Designing a nanobody against a maltogenic amylase C-terminal domain-containing protein

A phenylalanine sat in the middle of the site we were looking at, on a short stretch of strand with an acidic residue on either side. It belonged to our target, the maltogenic amylase C-terminal domain-containing protein from Pediococcus argentinicus, of which this sequence may be a single domain. Every structure and outcome here was computed rather than measured, with the effect of each mutation inferred from a prediction of the complex.

The target sequence: MYYSTKTLGELILNLGDFKTSVSELDPKLYLIAHFDDDLSIQDFENRESELKIIFNLGTENSKITLSDFMESTTDIDPKTNLYIQSDTNIRLIFGYHLRGEKLILE

The starting nanobody: QVQLQESGGGLVQAGGSLRLSCAASGSSLSVFDVDWDRQAPGKQRELVATITSRGDTNYADSVKGRFTISRDNAKNTVYLQMNSLKPEDTAVYYCNAKPAFLRSKGNDYWGQGTQVTVSS

Numbering ran sequentially along each chain, with no antibody scheme. That phenylalanine was the target's Phe44, between Asp43 and Glu45. The site also included a helix carrying Asp68, Glu71 and Ser72, and loop residues such as Lys63, Ile64, Asp75 and Ile76.

The binder began with Phe101, Leu102 and Arg103 of CDR3 lying along the strand, and Ser30 and Val31 of CDR1 against the helix. Its CDR2 reached the target through Arg54, and its framework Gln1 made a backbone hydrogen bond to the target's Asp75. Each trial mutated the current lead, initially this design, and was compared with it.

Trial 1. We began with Leu29 to Ile in CDR1, and Pro99 to Tyr and Phe101 to Trp in CDR3. Only Phe101 had a stable contact, pairing its backbone with the target's Phe44 and resting against Phe44, Ile64 and Asp68. With these mutations in place, predicted binding rose, and this became the current lead. Trp101 kept those contacts, Tyr99 reached the target's Ser72, and Ile29 stayed clear. The binder's Leu102 traded Glu45 for Ser72, and its Arg103 gained a backbone hydrogen bond with Asn46. The larger rings may have filled the interface better, though no single mutation could take the credit.

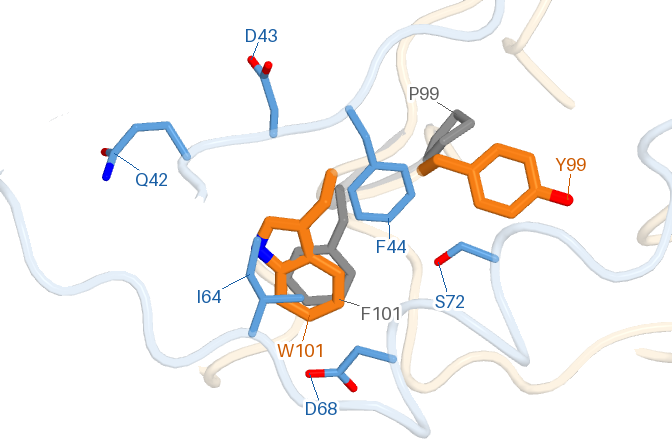
Phe101 to Trp and Pro99 to Tyr near the target's Phe44, Ile64, Asp68 and Ser72, with old side chains gray, new ones orange and target residues blue. Each close-up shows one of several predicted models, with close polar atoms joined by dashes; the description keeps to bonds found in a majority of the models.

Trial 2. Next came Tyr99 to Trp, Leu102 to Trp and Ser104 to Leu. Tyr99 had leaned on the target's Ser72, Leu102 on Phe44, Ser72 and Ile76, and Ser104 had grazed Asn46. Following these mutations, the binder was predicted to hold far less tightly. Trp99 still met Ser72, Trp102 spread over a much wider patch, and Leu104 made no lasting contact. But the pose shifted, and despite new links elsewhere, the binder's Arg54 lost Lys63 and Asp68 and its Arg103 lost Asn46. The extra bulk probably pushed the binder out of place.

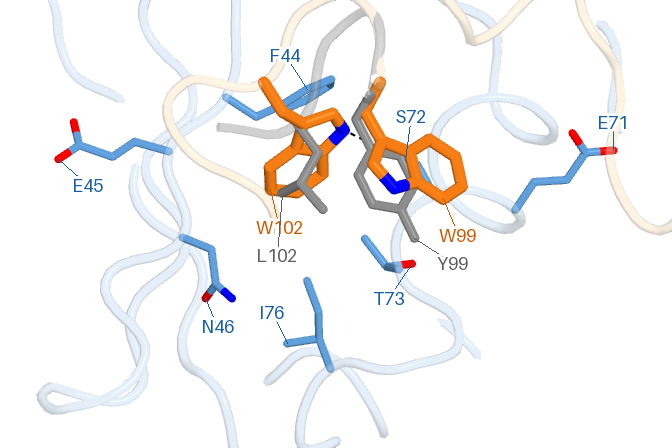
Leu102 to Trp and Tyr99 to Trp, with the target's Phe44, Asn46, Ser72 and Ile76.

Trial 3. We then took Tyr99 to Gln and Trp101 to Ile. The tyrosine had rested on the target's Ser72, and the tryptophan on Phe44, Ile64 and Asp68. The predicted effect was much weaker binding. The model could not place this variant reliably, so there were no contacts to read. Removing both rings plausibly took away too much fitted surface.

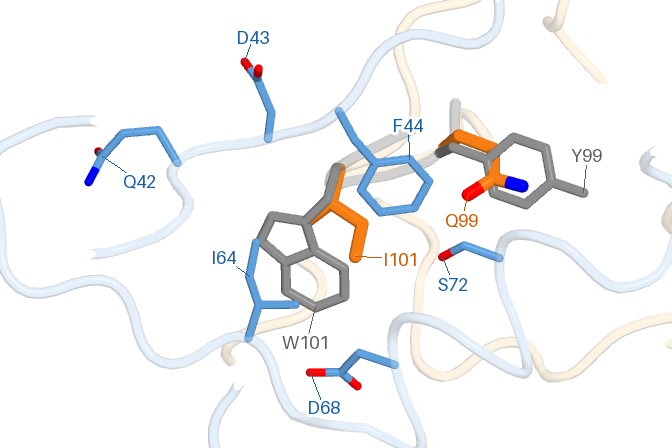
Trp101 to Ile and Tyr99 to Gln, beside the target's Phe44, Ile64, Asp68 and Ser72.

Trial 4. In CDR2, we changed Ser53 to Val and Arg54 to Tyr. Ser53 had no regular partner, while Arg54 hydrogen-bonded to the backbone of the target's Ser62 and Lys63 and formed a salt bridge with Asp68. With this pair in place, predicted binding rose, and both were carried forward. Neither new residue held a steady contact, although the binder's Ser28 now met Glu71. The contacts did not explain the gain, but the salt bridge was evidently dispensable, perhaps because exposed charges must give up bound water to pair.

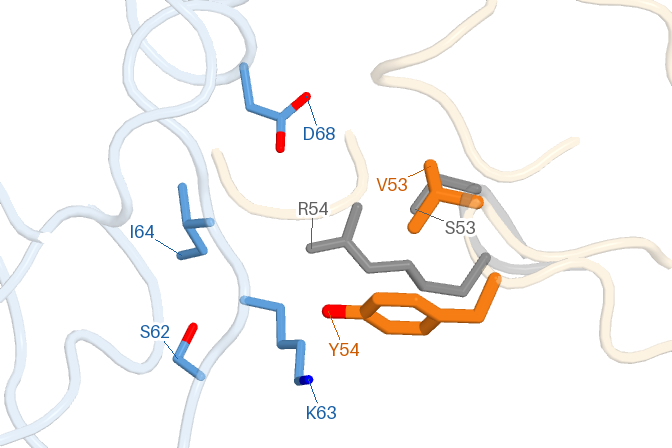
Arg54 to Tyr and Ser53 to Val, with the target's Ser62, Lys63, Ile64 and Asp68.

Trial 5. Back in CDR3, we made Tyr99 to Asn, Trp101 to Phe and Lys105 to Pro. The rings had covered the target's Ser72 and the patch around Phe44, while Lys105 had no lasting contact. Following these mutations, the binder was expected to bind far less tightly. Asn99 hydrogen-bonded to Ser72, Phe101 kept the tryptophan's partners, and Pro105 stayed clear. However, the binder's Leu102 left Ser72 and Ile76 for Glu45, which its Arg103 no longer lay against. Smaller side chains or the rigid proline may have unsettled the loop.

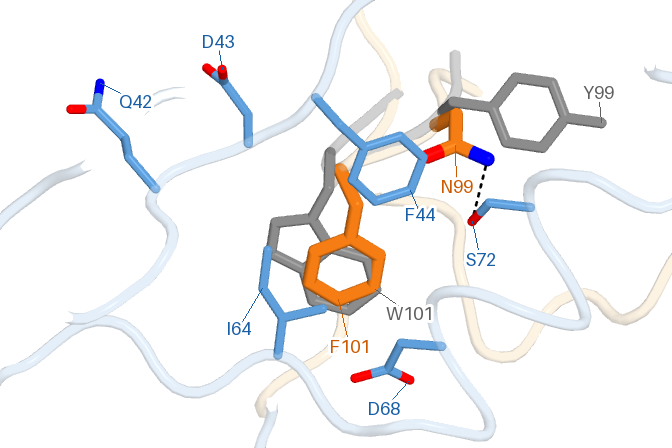
Trp101 to Phe and Tyr99 to Asn, near the target's Phe44, Ile64, Asp68 and Ser72.

Trial 6. Here the mutations were Ser27 to Ala, Val31 to Gly and Arg103 to Gly. Ser27 had brushed the target's Thr74, and Val31 had sat against Asp68 and Glu71. Arg103 had lain along Asp43 and Glu45, with a salt bridge to Asp43 and backbone bonds to Phe44 and Asn46. The computed effect was far weaker binding, and no trustworthy pose emerged. Glycine removes the side chain and loosens the backbone, so the binder may have lost its hold on both helix and strand.

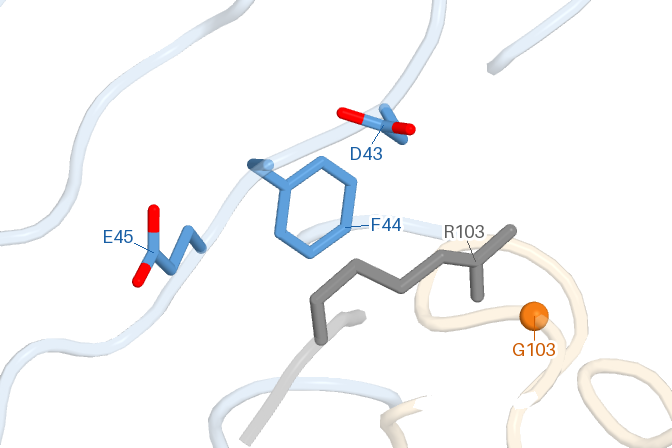
Arg103 to Gly, laid onto the earlier design's pose, with the target's Asp43, Phe44 and Glu45.

Trial 7. This was a single mutation, Ser104 to Lys, where the serine had only skimmed the target's Asn46. With lysine in place, predicted binding rose, making this the current lead. Lys104 likewise just skimmed Asn46, and the binder's Ser28 eased away from Glu71. No new contact accounted for the gain, although a positive charge near an acidic strand could have helped at a distance.

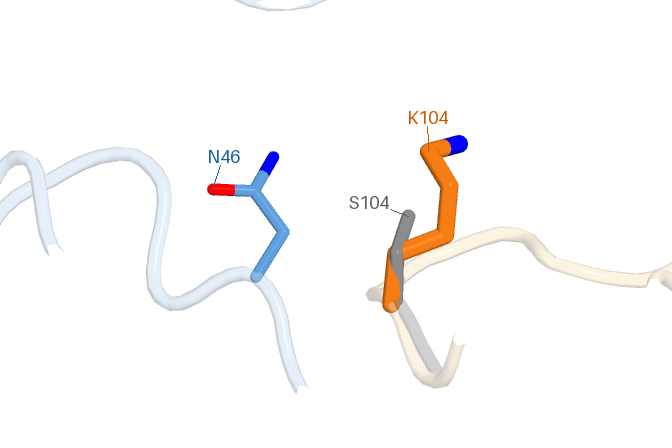
Ser104 to Lys, beside the target's Asn46.

Trial 8. We next tried Tyr99 to Gly and Leu102 to Gln. Both old residues had touched the target's Ser72, and the leucine also met Phe44 and Ile76. Following this pair, the binder was predicted to hold much less tightly. Gly99 lost contact and Gln102 kept only Phe44. The binder's Arg103 gave up Glu45 and Asn46, while its Val31 picked up Glu71. Losing the ring and putting a polar amide among hydrophobic neighbours probably loosened CDR3.

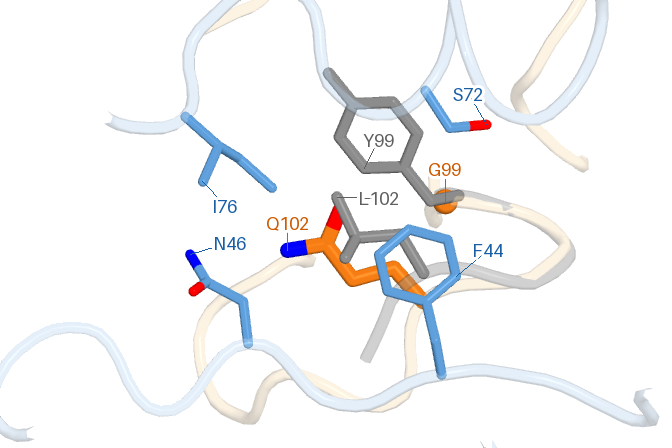
Leu102 to Gln and Tyr99 to Gly, with the target's Phe44, Asn46, Ser72 and Ile76.

Trial 9. In CDR1 we changed Ser28 to Asn, at a position in faint contact with the target's Glu71. The expected effect was that binding got neither stronger nor weaker, so the current lead stood. Asn28 lay against Glu71 and made a backbone hydrogen bond to it, and the binder's Val31 reached it too. At this edge of the site, such contacts may have done little more than replace water.

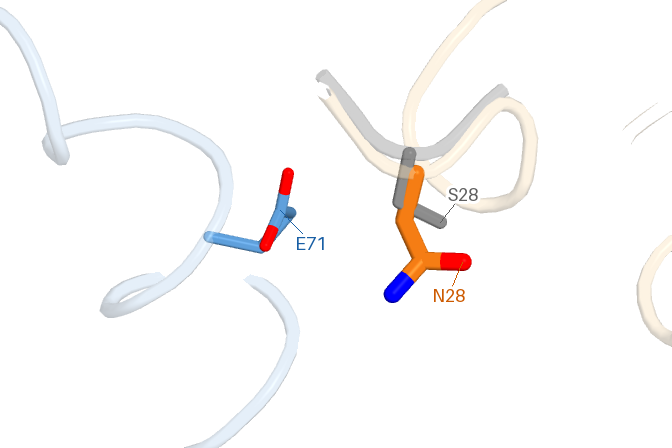
Ser28 to Asn, next to the target's Glu71.

Trial 10. We then combined Ser28 to Tyr with Arg103 to His. The serine had grazed the target's Glu71, and the arginine had run along the strand, salt-bridged to Asp43. With these in place, predicted binding fell. Tyr28 rested on Glu71, and His103 kept the backbone pairing but offered Asp43 only a hydrogen bond. The binder's Gln1 also lost Asp75. Histidine is mostly uncharged at neutral pH, so the missing salt bridge was a plausible cause, though Tyr28 could have contributed.

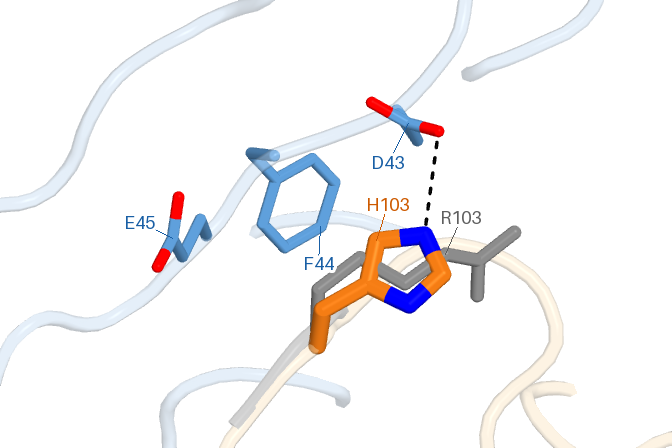
Arg103 to His, against the target's Asp43, Phe44 and Glu45.

Trial 11. Two tyrosines were changed, Tyr54 to Gln and Tyr99 to Ser. The first had brushed the target's Ser62 and Lys63, and the second had rested on Ser72. Following these mutations, the binder was expected to bind far less tightly. Gln54 had no stable partner and Ser99 scarcely reached Ser72, while the binder's Val31 gained Glu71 and its Leu102 gained Asn46. Tyr99, having had the firmer contact, seemed the more probable loss.

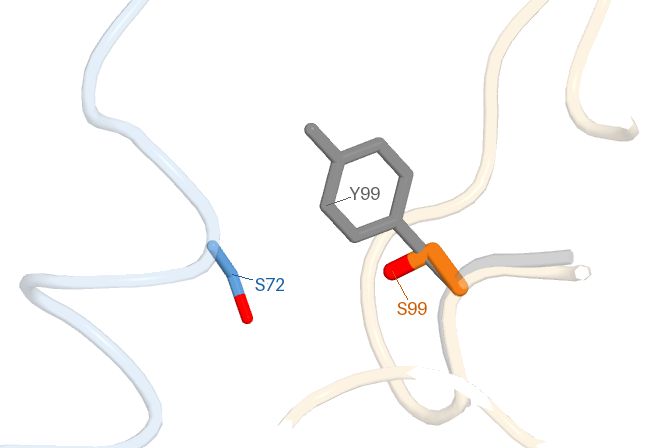
Tyr99 to Ser, by the target's Ser72.

Trial 12. Now we made Trp101 to Ile alone, at the position covering the target's Phe44, Ile64 and Asp68. The modelled effect was much weaker binding. Ile101 kept the same partners and the backbone bond, although the binder's Val31 came away from Asp68. Being hydrophobic was apparently not enough, and a short, branched side chain probably could not fill the space as a broad, flat ring did.

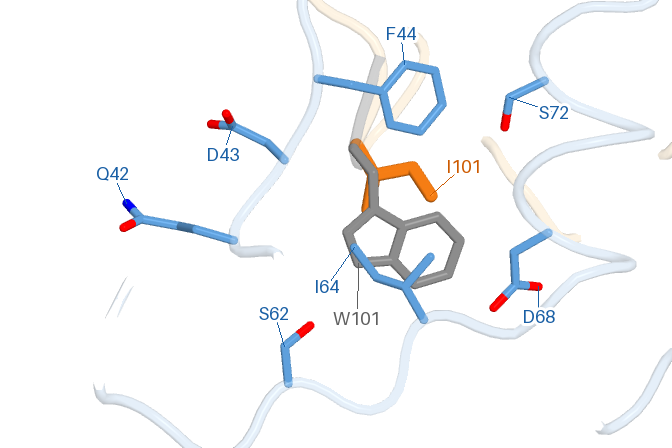
Trp101 to Ile, among the target's Phe44, Ile64 and Asp68.

Trial 13. We paired Ser28 to Thr with Trp101 to Ile, the old residues having grazed the target's Glu71 and covered the Phe44 patch, respectively. With both in place, predicted binding fell steeply. Thr28 settled against Glu71, Ile101 retained the tryptophan's partners, and the binder's Leu102 added Asn46. Isoleucine alone had been enough for a large drop, and these peripheral contacts did not appear to compensate.

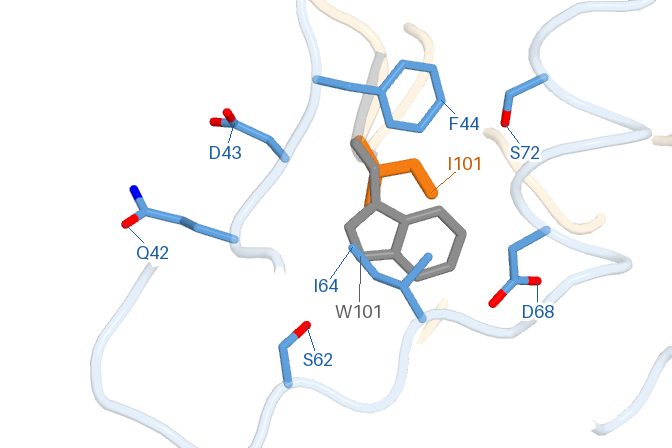
Trp101 to Ile, with the target's Asp43, Phe44, Ile64 and Asp68.

Trial 14. The next set was Val31 to Leu, Tyr99 to Arg and Leu102 to Phe. Val31 had touched the target's Asp68, Tyr99 its Ser72, and Leu102 its Phe44, Ser72 and Ile76. Following these mutations, the binder was predicted to hold far less tightly. Leu31 moved to Glu71, Arg99 hydrogen-bonded to the backbone of Ser72, and Phe102 kept the leucine's partners. The binder's Gln1 lost Asp75, and its Arg103 lost Asn46. Bulkier residues at 31 and 102 may have disturbed the fit, or the ring at 99 may have been missed.

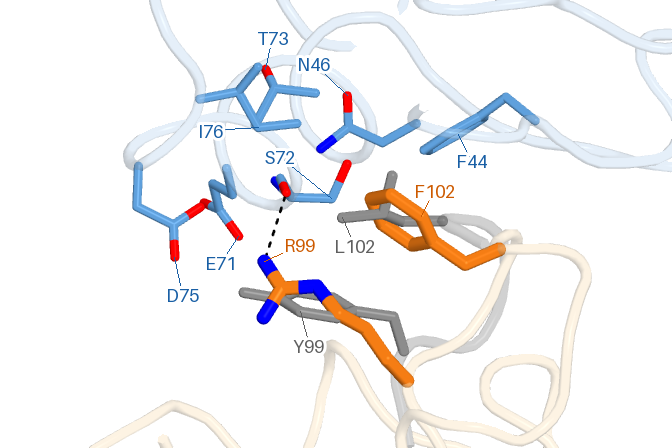
Leu102 to Phe and Tyr99 to Arg, with the target's Phe44, Ser72 and Ile76.

Trial 15. We changed Tyr99 to Trp, Trp101 to Leu and Arg103 to His. The old residues had held the target's Ser72, the Phe44 patch and the acidic strand, respectively. The predicted effect was far weaker binding. No dependable placement was found, leaving the cause uncertain, though the ring at 101 and the charge at 103 had gone together.

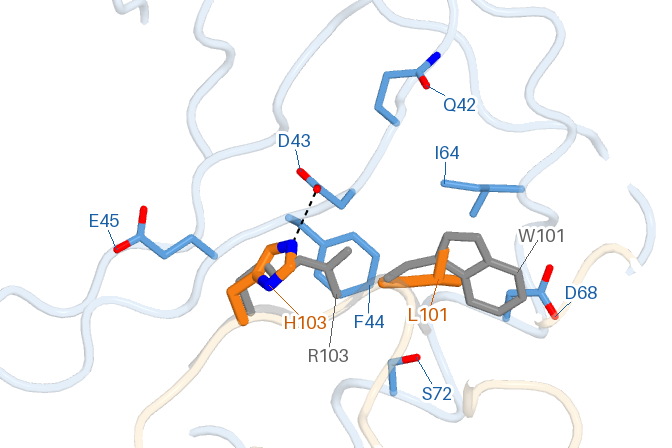
Trp101 to Leu and Arg103 to His, near the target's Asp43, Phe44, Glu45 and Ile64.

Trial 16. We restored two starting residues, with Trp101 to Phe and Lys104 to Ser. The tryptophan had covered the target's Phe44, Ile64 and Asp68, and the lysine had skimmed Asn46. With these in place, predicted binding fell. Both replacements kept those contacts, and the binder's Ser28 and Val31 gained Glu71. Giving up Lys104 undid a known predicted gain, so the smaller ring's share was unclear. Still, the drop was milder than with isoleucine, suggesting that an aromatic suited position 101.

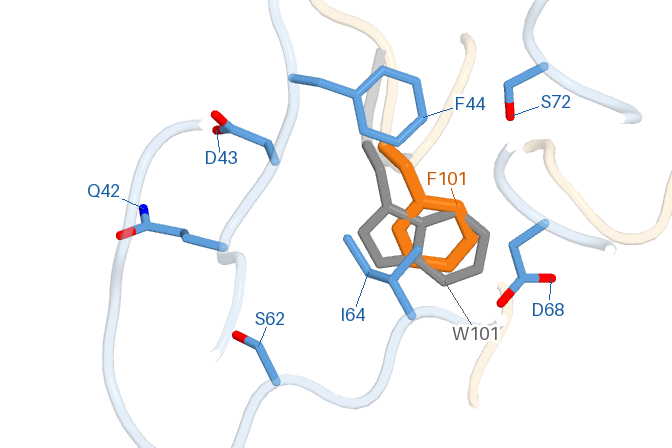
Trp101 to Phe, beside the target's Phe44, Ile64 and Asp68.

The best design overall was the one from trial 7, carrying Ile29, Val53, Tyr54, Tyr99, Trp101 and Lys104. Its interface was modelled with confidence, and it was predicted to bind far better than the start.

Its sequence: QVQLQESGGGLVQAGGSLRLSCAASGSSISVFDVDWDRQAPGKQRELVATITVYGDTNYADSVKGRFTISRDNAKNTVYLQMNSLKPEDTAVYYCNAKYAWLRKKGNDYWGQGTQVTVSS

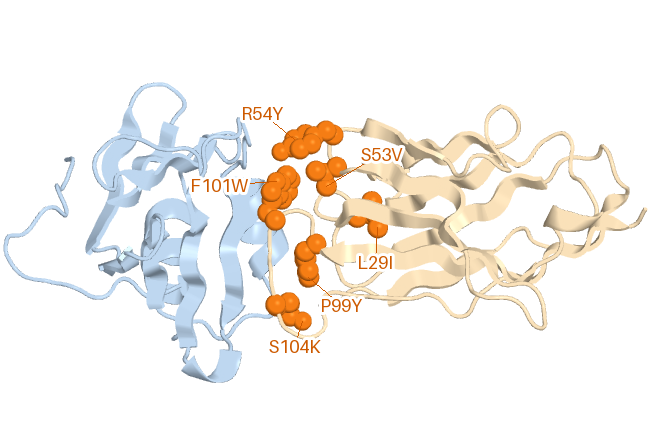
The whole final complex, with the target pale blue, the binder pale orange and side chains that differ from the start as orange spheres.

So what did this target want? The predictions favored a CDR3 paired backbone to backbone with the target's Phe44 and Asn46. At binder position 101 they favored a large aromatic, with tryptophan covering Phe44, Ile64 and Asp68. They favored a medium-sized hydrophobic leucine at 102, between Phe44, Ser72 and Ile76, and a positive arginine at 103, facing Asp43 and Glu45. Tyrosine at 99 lay over Ser72, and every variant replacing it fared far worse, though the replacements at 99, 102 and 103 always came with other mutations. Lysine was preferred to serine at 104, and the binder's Val31 and Gln1 completed the interface at the target's Asp68 and Asp75.

The predictions argued against isoleucine at 101 and, less directly, against bulky or polar residues at 102 and the loss of charge at 103. They did not require a salt bridge from CDR2, and they showed no reward for simply adding contacts at the target's Glu71.